The surface this nanobody covers on its target, a KTSC domain-containing protein from Pseudomonadota, combines a serine-rich stretch of helix, loops of mostly small or polar residues, and aromatic side chains on neighbouring strands.

Target sequence: MDRYKNLSGQSNVVAYELAQGSISVEFASGTYRTYVYDSNRPGPVMVAELQRLAVAGRGLNSYISSVVKSNFSRKY

Starting binder sequence: QLQLVESGGGLVQAGGSMRLSCAASRNIRFYHVGWHRQAPGKQRELVAKIFDDGTNYADSVKGRFTISRDNTKNTVYLQMNSLKVEDTAVYYCAARLAPEPDYYWGQGTQVTVSS

Every structure and outcome here is computed rather than measured. Numbering runs sequentially along each chain, without an antibody scheme.

At the start, the binder's CDR1 meets the target loop from Gly9 to Asn12 and reaches the helix at Asn61 and Ser65. CDR2 touches the same loop and helix, while CDR3 extends from the helix to target Phe27, Thr31 and Tyr35. All swaps are in the binder, and each variant is compared with the template, the best design so far.

Is the Ala98→Tyr variant predicted to be better, worse or tied?

Result: Tied, so the template stays. In CDR3, Ala98 rests against target Ser65 and hydrogen-bonds through its backbone to target Asn61. Tyrosine lacks that bond but reaches target Lys69, and nearby binder residues pick up target Ser70 and Phe72. Meanwhile, binder His32 loses its contacts with the helix, so gains and losses plausibly cancel.

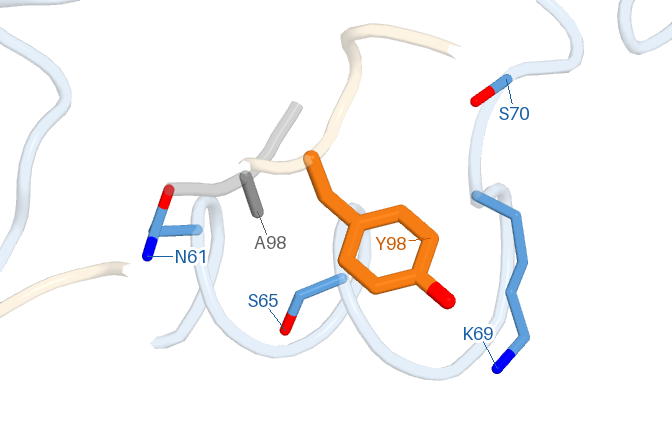
Ala98→Tyr is shown with the old side chain gray, the new one orange, and target Asn61, Ser65, Lys69 and Ser70 blue. Here and below, any dashes link polar atoms that lie close in one sampled model; only those that persist from model to model count as bonds in the text.

How does Phe30→Tyr affect the computed favourability of binding?

Result: It is essentially unaffected, and the swap is set aside. Either ring at this CDR1 position lies against target Gln10, Ser11 and Asn12. The added hydroxyl finds no hydrogen-bond partner on the target, which may be why it makes little difference.

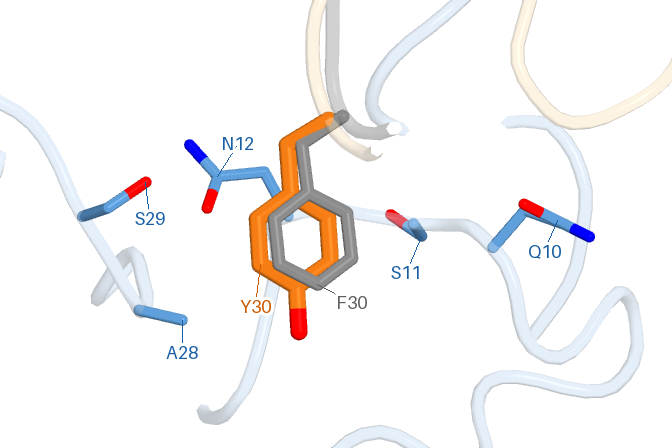
Phe30→Tyr is shown beside target Gln10, Ser11 and Asn12.

With Asp53→Tyr, is the binder expected to hold the target any differently?

Result: Yes, its predicted hold weakens. Asp53, in CDR2, hydrogen-bonds to target Ser62 and the backbone of target Gly59. The variant cannot be placed reliably on the target, so its contacts are unknown. A bulky ring probably cannot stand in for a compact hydrogen-bond acceptor here.

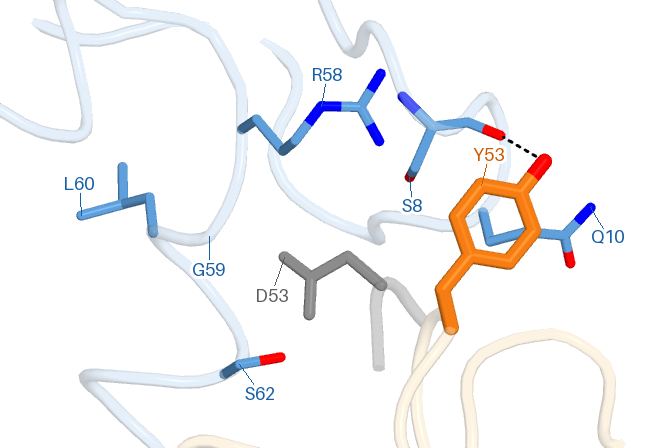
Asp53→Tyr is shown near target Arg58, Gly59 and Ser62.

Do Phe30→Tyr and Asp53→Ser together impair modelled binding?

Result: Yes, predicted binding is impaired, and neither swap is kept. No trustworthy bound structure emerges. Since Phe30→Tyr alone is neutral, suspicion falls on serine, which is uncharged and may be too short to reach target Gly59 and Ser62 as aspartate does. The serine swap is not tested alone, however.

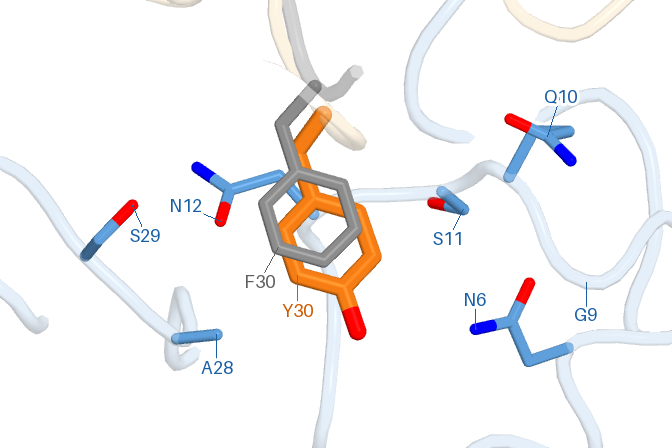
This variant's Phe30→Tyr swap is shown with target Gly9, Gln10, Ser11 and Asn12.

Does Asp52→Glu bring a predicted gain, a loss or no change?

Result: A loss. Asp52, in CDR2, nestles against target Gln10 and Ser11 and hydrogen-bonds to the latter. The glutamate variant's placement is uncertain, but because the charge is preserved, the extra methylene is the likely problem. A carboxylate seems useful here only at a suitable reach.

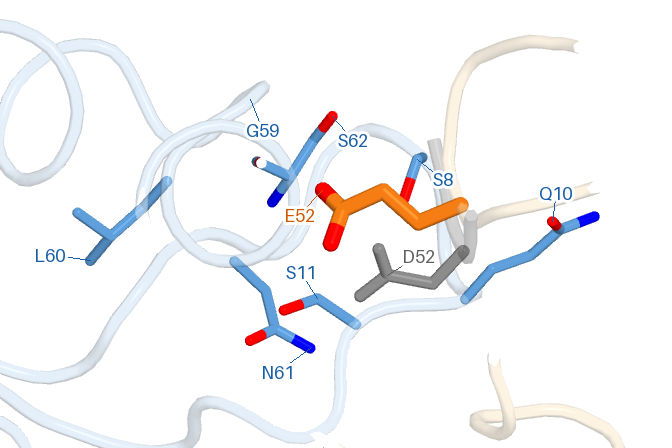
Asp52→Glu is shown among target Ser8, Gln10, Ser11 and Ser62.

Where does the Arg29→Lys variant land relative to the template?

Result: On par in the prediction, so arginine stays. This CDR1 arginine hydrogen-bonds to the backbone of target Gly9, whereas lysine only grazes target Gly9 and Gln10. The bond appears to be worth little, as is common where water can take a partner's place.

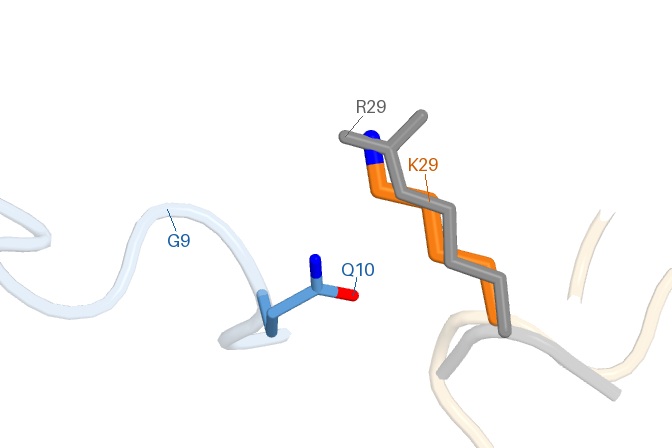
Arg29→Lys is shown next to target Gly9 and Gln10.

Which tag fits the Phe30→Leu variant: better, worse or tie?

Result: Better, by a large predicted margin, and it becomes the template. Leucine keeps contact with target Gln10 and Asn12 but leaves Ser11. Around it, binder Asp52 moves its hydrogen bond from target Ser11 to Ser8, binder Arg29 settles against target Gln10, and the binder's framework Asn71 hydrogen-bonds to that same glutamine. A smaller, branched hydrophobic group may let the whole loop seat more snugly than either aromatic ring allows.

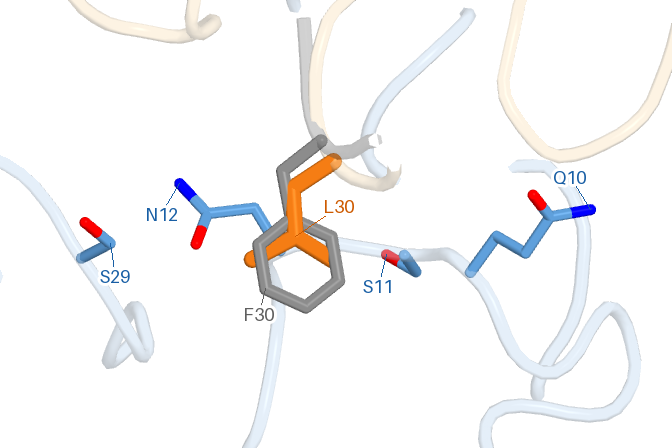
Phe30→Leu is shown against target Gln10, Ser11 and Asn12.

What happens to the computed favourability of binding with Phe51→Tyr plus Asn56→Ile?

Result: It goes up, and both CDR2 swaps join the template. Tyrosine covers target Ser62, Ser65 and Ser66 just as phenylalanine does, and binder position 56 has no lasting contact with the target before or after. The contacts do not explain the gain, and neither swap can be credited alone.

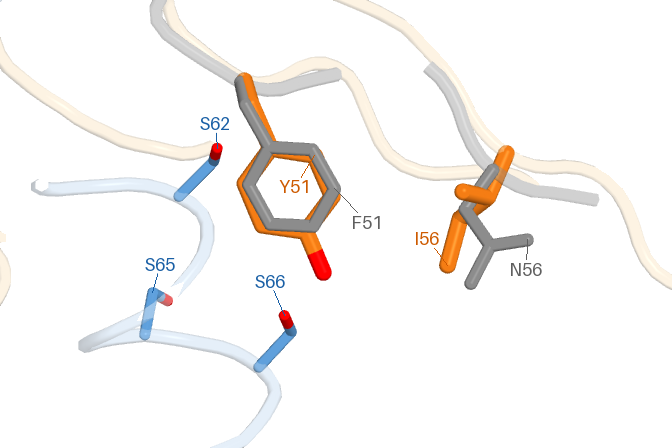
Phe51→Tyr and Asn56→Ile are shown with target Ser62, Ser65 and Ser66.

Does Arg96→Gln alter the binder's expected grip on the target?

Result: Yes, it is predicted to hold on better, and the swap is carried forward. In the template, Arg96 of CDR3 hydrogen-bonds to the backbone of target Ser65; glutamine bonds to that serine's side chain instead. Binder Pro101 also comes to rest on target Ser70, while binder Glu100 leaves target Gly30. A shorter, neutral amide may suit the small hydroxyl and give CDR3 room to settle.

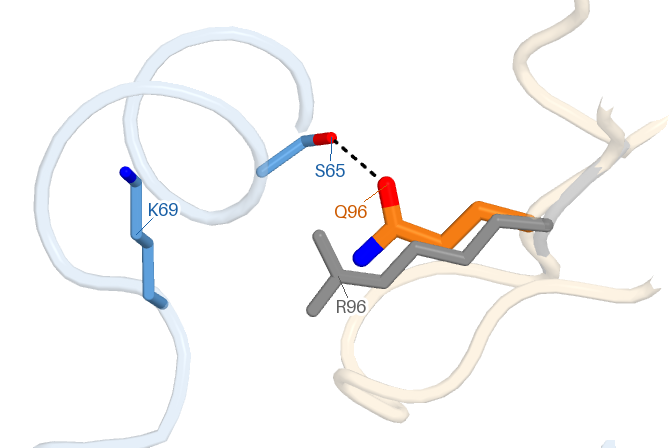
Arg96→Gln is shown near target Ser65 and Lys69.

Is modelled binding impaired by His32→Phe?

Result: No, predicted binding improves, and this variant is the new template. His32, in CDR1, touches target Asn61 and Ser65 and hydrogen-bonds to the serine. Phenylalanine gives up that bond but spreads onto target Ser62 too. Binder Lys49 now bonds to target Ser65, and binder Asp52 presses against target Ser8. In exchange, binder Tyr51 and Ala98 lose touch with target Ser65, and binder Asp53 loses its bond to target Gly59. Broader coverage of the helix, with lysine serving the serine hydroxyl, plausibly outweighs these losses.

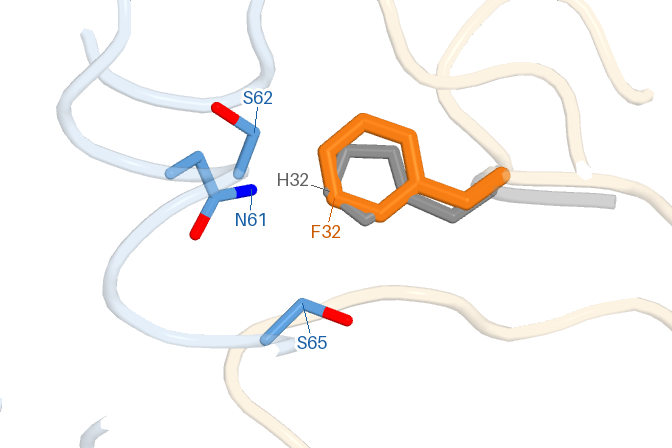
His32→Phe is shown facing target Asn61, Ser62 and Ser65.

Gain, loss or no change from Phe32→Pro?

Result: A large predicted loss. The template's ring spans target Asn61, Ser62 and Ser65, while the proline variant yields no dependable complex. Proline offers much less surface, removes a backbone NH and restricts the chain, so it may both uncover the helix and distort CDR1.

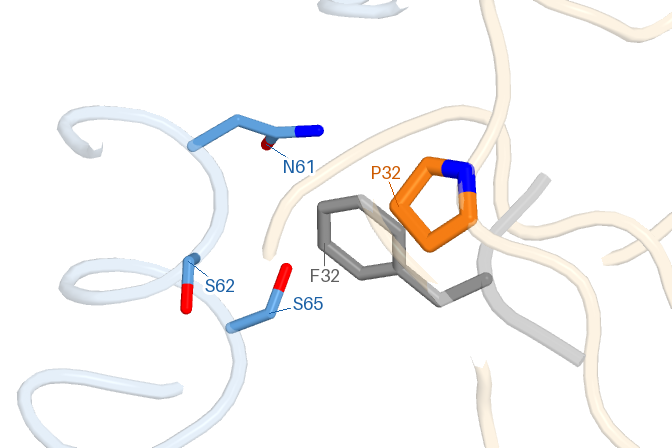
Phe32→Pro is shown with target Asn61, Ser62 and Ser65.

Where does a variant with Leu30→Asn and Asp53→Tyr stand against the template?

Result: Far below it in the prediction. In the template, Leu30 leans on target Asn12, and Asp53 touches target Gly59 while bonding to target Ser62. The variant's bound arrangement is unresolved. Asp53→Tyr is already unfavourable alone on an earlier template, and a polar amide in place of leucine may add to the damage, but their shares cannot be separated.

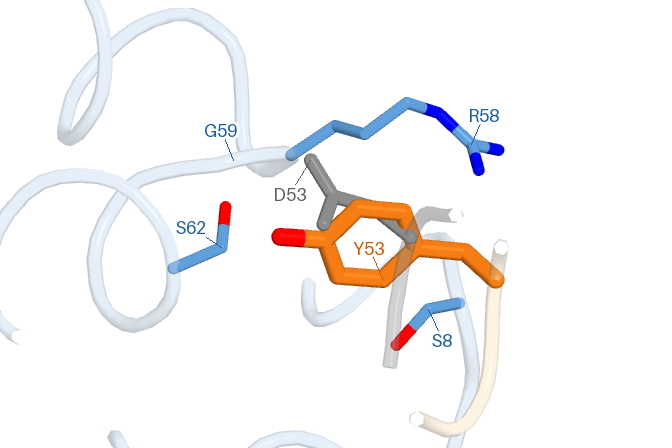
Asp53→Tyr is shown near target Arg58, Gly59 and Ser62, with the variant laid onto the template's pose.

Should Pro101→Gly be tagged better, worse or tie?

Result: Worse, by a wide computed margin. Pro101, in CDR3, sits against target Ser70, and the glycine variant gives no reliable picture of binding. Glycine removes the contacting ring and frees a constrained backbone, which probably makes the loop costlier to hold in its bound shape.

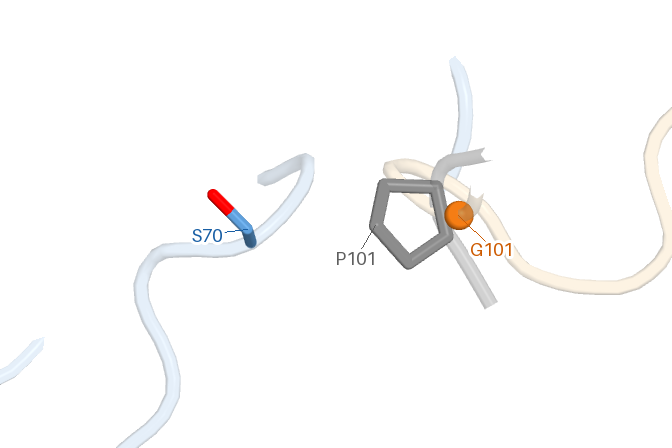
Pro101→Gly is shown beside target Ser70, with the variant overlaid on the template's pose.

How does the computed favourability of binding respond to Tyr51→Phe?

Result: It stays about the same, and the template keeps tyrosine. Tyr51 touches target Ser62 and Ser66, whereas phenylalanine retains only Ser62. The hydroxyl therefore looks dispensable. This hints that Asn56→Ile matters in the earlier paired swap, though the template has changed since then and the point stays open.

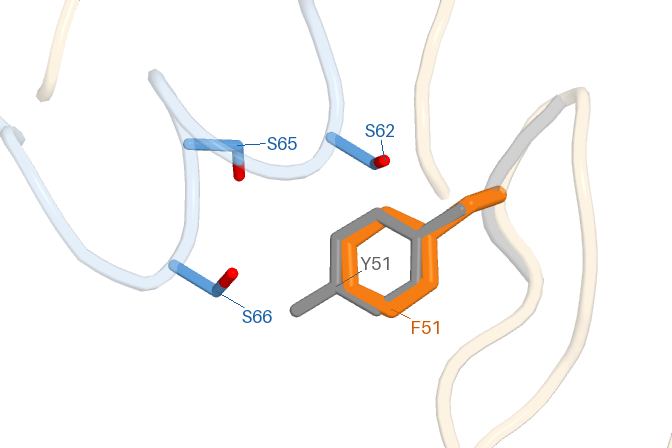
Tyr51→Phe is shown along target Ser62, Ser65 and Ser66.

If we swap in Pro101→Lys, does the modelled hold on the target change?

Result: Yes, the binder is predicted to lose much of its hold. The variant has no well-defined position on the target, so the fate of the contact with target Ser70 is unknown. Since a long, charged residue and tiny glycine both fare badly, the likeliest common cause is the missing proline ring, with its compact shape and backbone restraint.

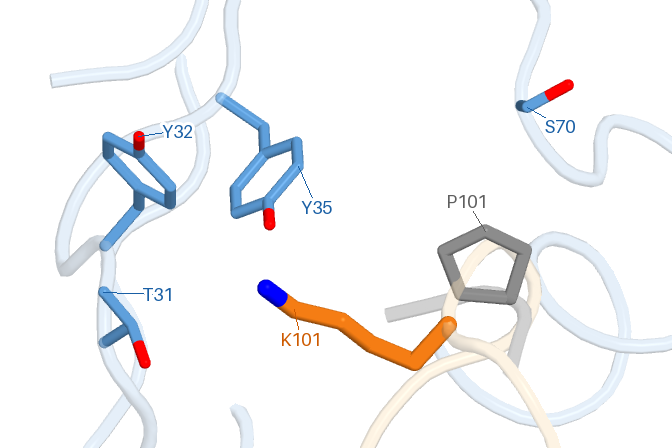
Pro101→Lys is shown with target Thr31, Tyr32, Tyr35 and Ser70, the variant being superimposed on the template's pose.

Does Phe32→Tyr impair the expected binding?

Result: No, predicted binding is left intact, and the template is unchanged. Tyrosine covers target Asn61, Ser62 and Ser65 as phenylalanine does, and adds a hydrogen bond to the backbone of Ser62. That bond may only repay the cost of stripping water from the hydroxyl, leaving the ring to do the useful work.

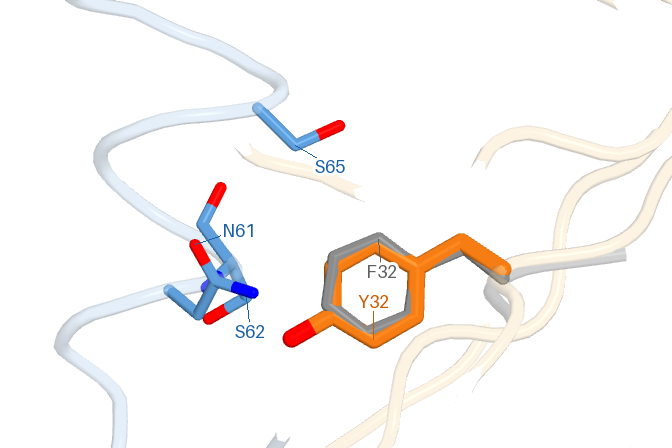
Phe32→Tyr is shown against target Asn61, Ser62 and Ser65.

Is there a gain, a loss or no change from Arg29→Tyr with Asp52→Trp?

Result: A large predicted loss, and neither swap is kept. Tyr29 preserves arginine's bond to the backbone of target Gly9 and lies against target Gly9 and Gln10. Trp52 still touches target Ser8 and Gln10, but gives up aspartate's bond to Ser8 and its contact with Ser11. It extends to target Arg58 and Gly59 and bonds to target Ser62, while binder Asp53 loses its own bond to that serine and binder Tyr51 leaves target Ser66. The indole probably disrupts a closely fitted polar network, consistent with the glutamate result, although the pairing prevents firm blame.

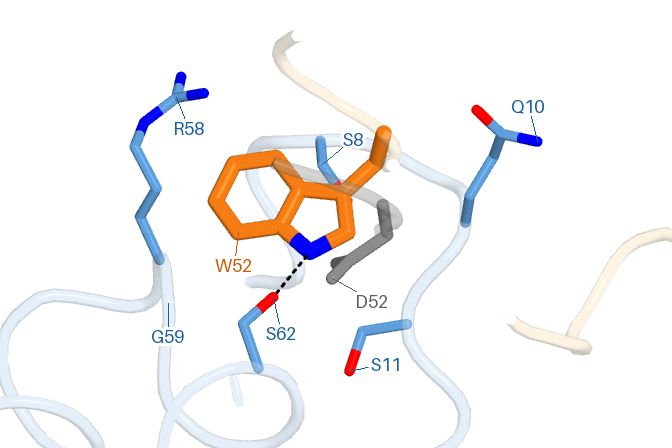
Asp52→Trp is shown among target Ser8, Gln10, Ser11, Arg58, Gly59 and Ser62.

The best design overall carries Phe30→Leu, His32→Phe, Phe51→Tyr, Asn56→Ile and Arg96→Gln. It is predicted to bind far better than the start, and its interface is modelled with confidence.

Final binder sequence: QLQLVESGGGLVQAGGSMRLSCAASRNIRLYFVGWHRQAPGKQRELVAKIYDDGTIYADSVKGRFTISRDNTKNTVYLQMNSLKVEDTAVYYCAAQLAPEPDYYWGQGTQVTVSS

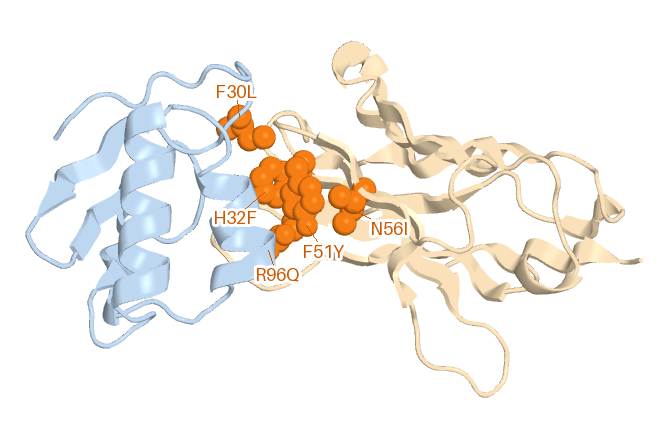
The whole final complex is shown with the target pale blue, the binder pale orange and the side chains that differ from the start as orange spheres.

Against the target loop from Ser8 to Asn12, the predictions favour a medium-sized aliphatic side chain, leucine, over an aromatic ring at binder position 30. They also favour short carboxylates at binder positions 52 and 53, bonding to target Ser8 and Ser62 respectively. Binder position 29 accepts lysine as readily as arginine.

Over the target helix, they favour phenylalanine or tyrosine at binder position 32, accept either ring at 51, and prefer neutral glutamine to arginine at 96, where it shares target Ser65 with binder Lys49. Binder Ile56 belongs to the favoured combination, though its role is unexplained. In CDR3, they strongly favour keeping Pro101 against target Ser70; binder Pro99 covers target Phe27 and Tyr35 but is untested.

The changes to avoid, by these predictions, are lengthening or enlarging binder Asp52, replacing Asp53, putting proline at 32 and removing it from 101. This largely polar surface appears to reward close fit more than added bulk or extra hydroxyls.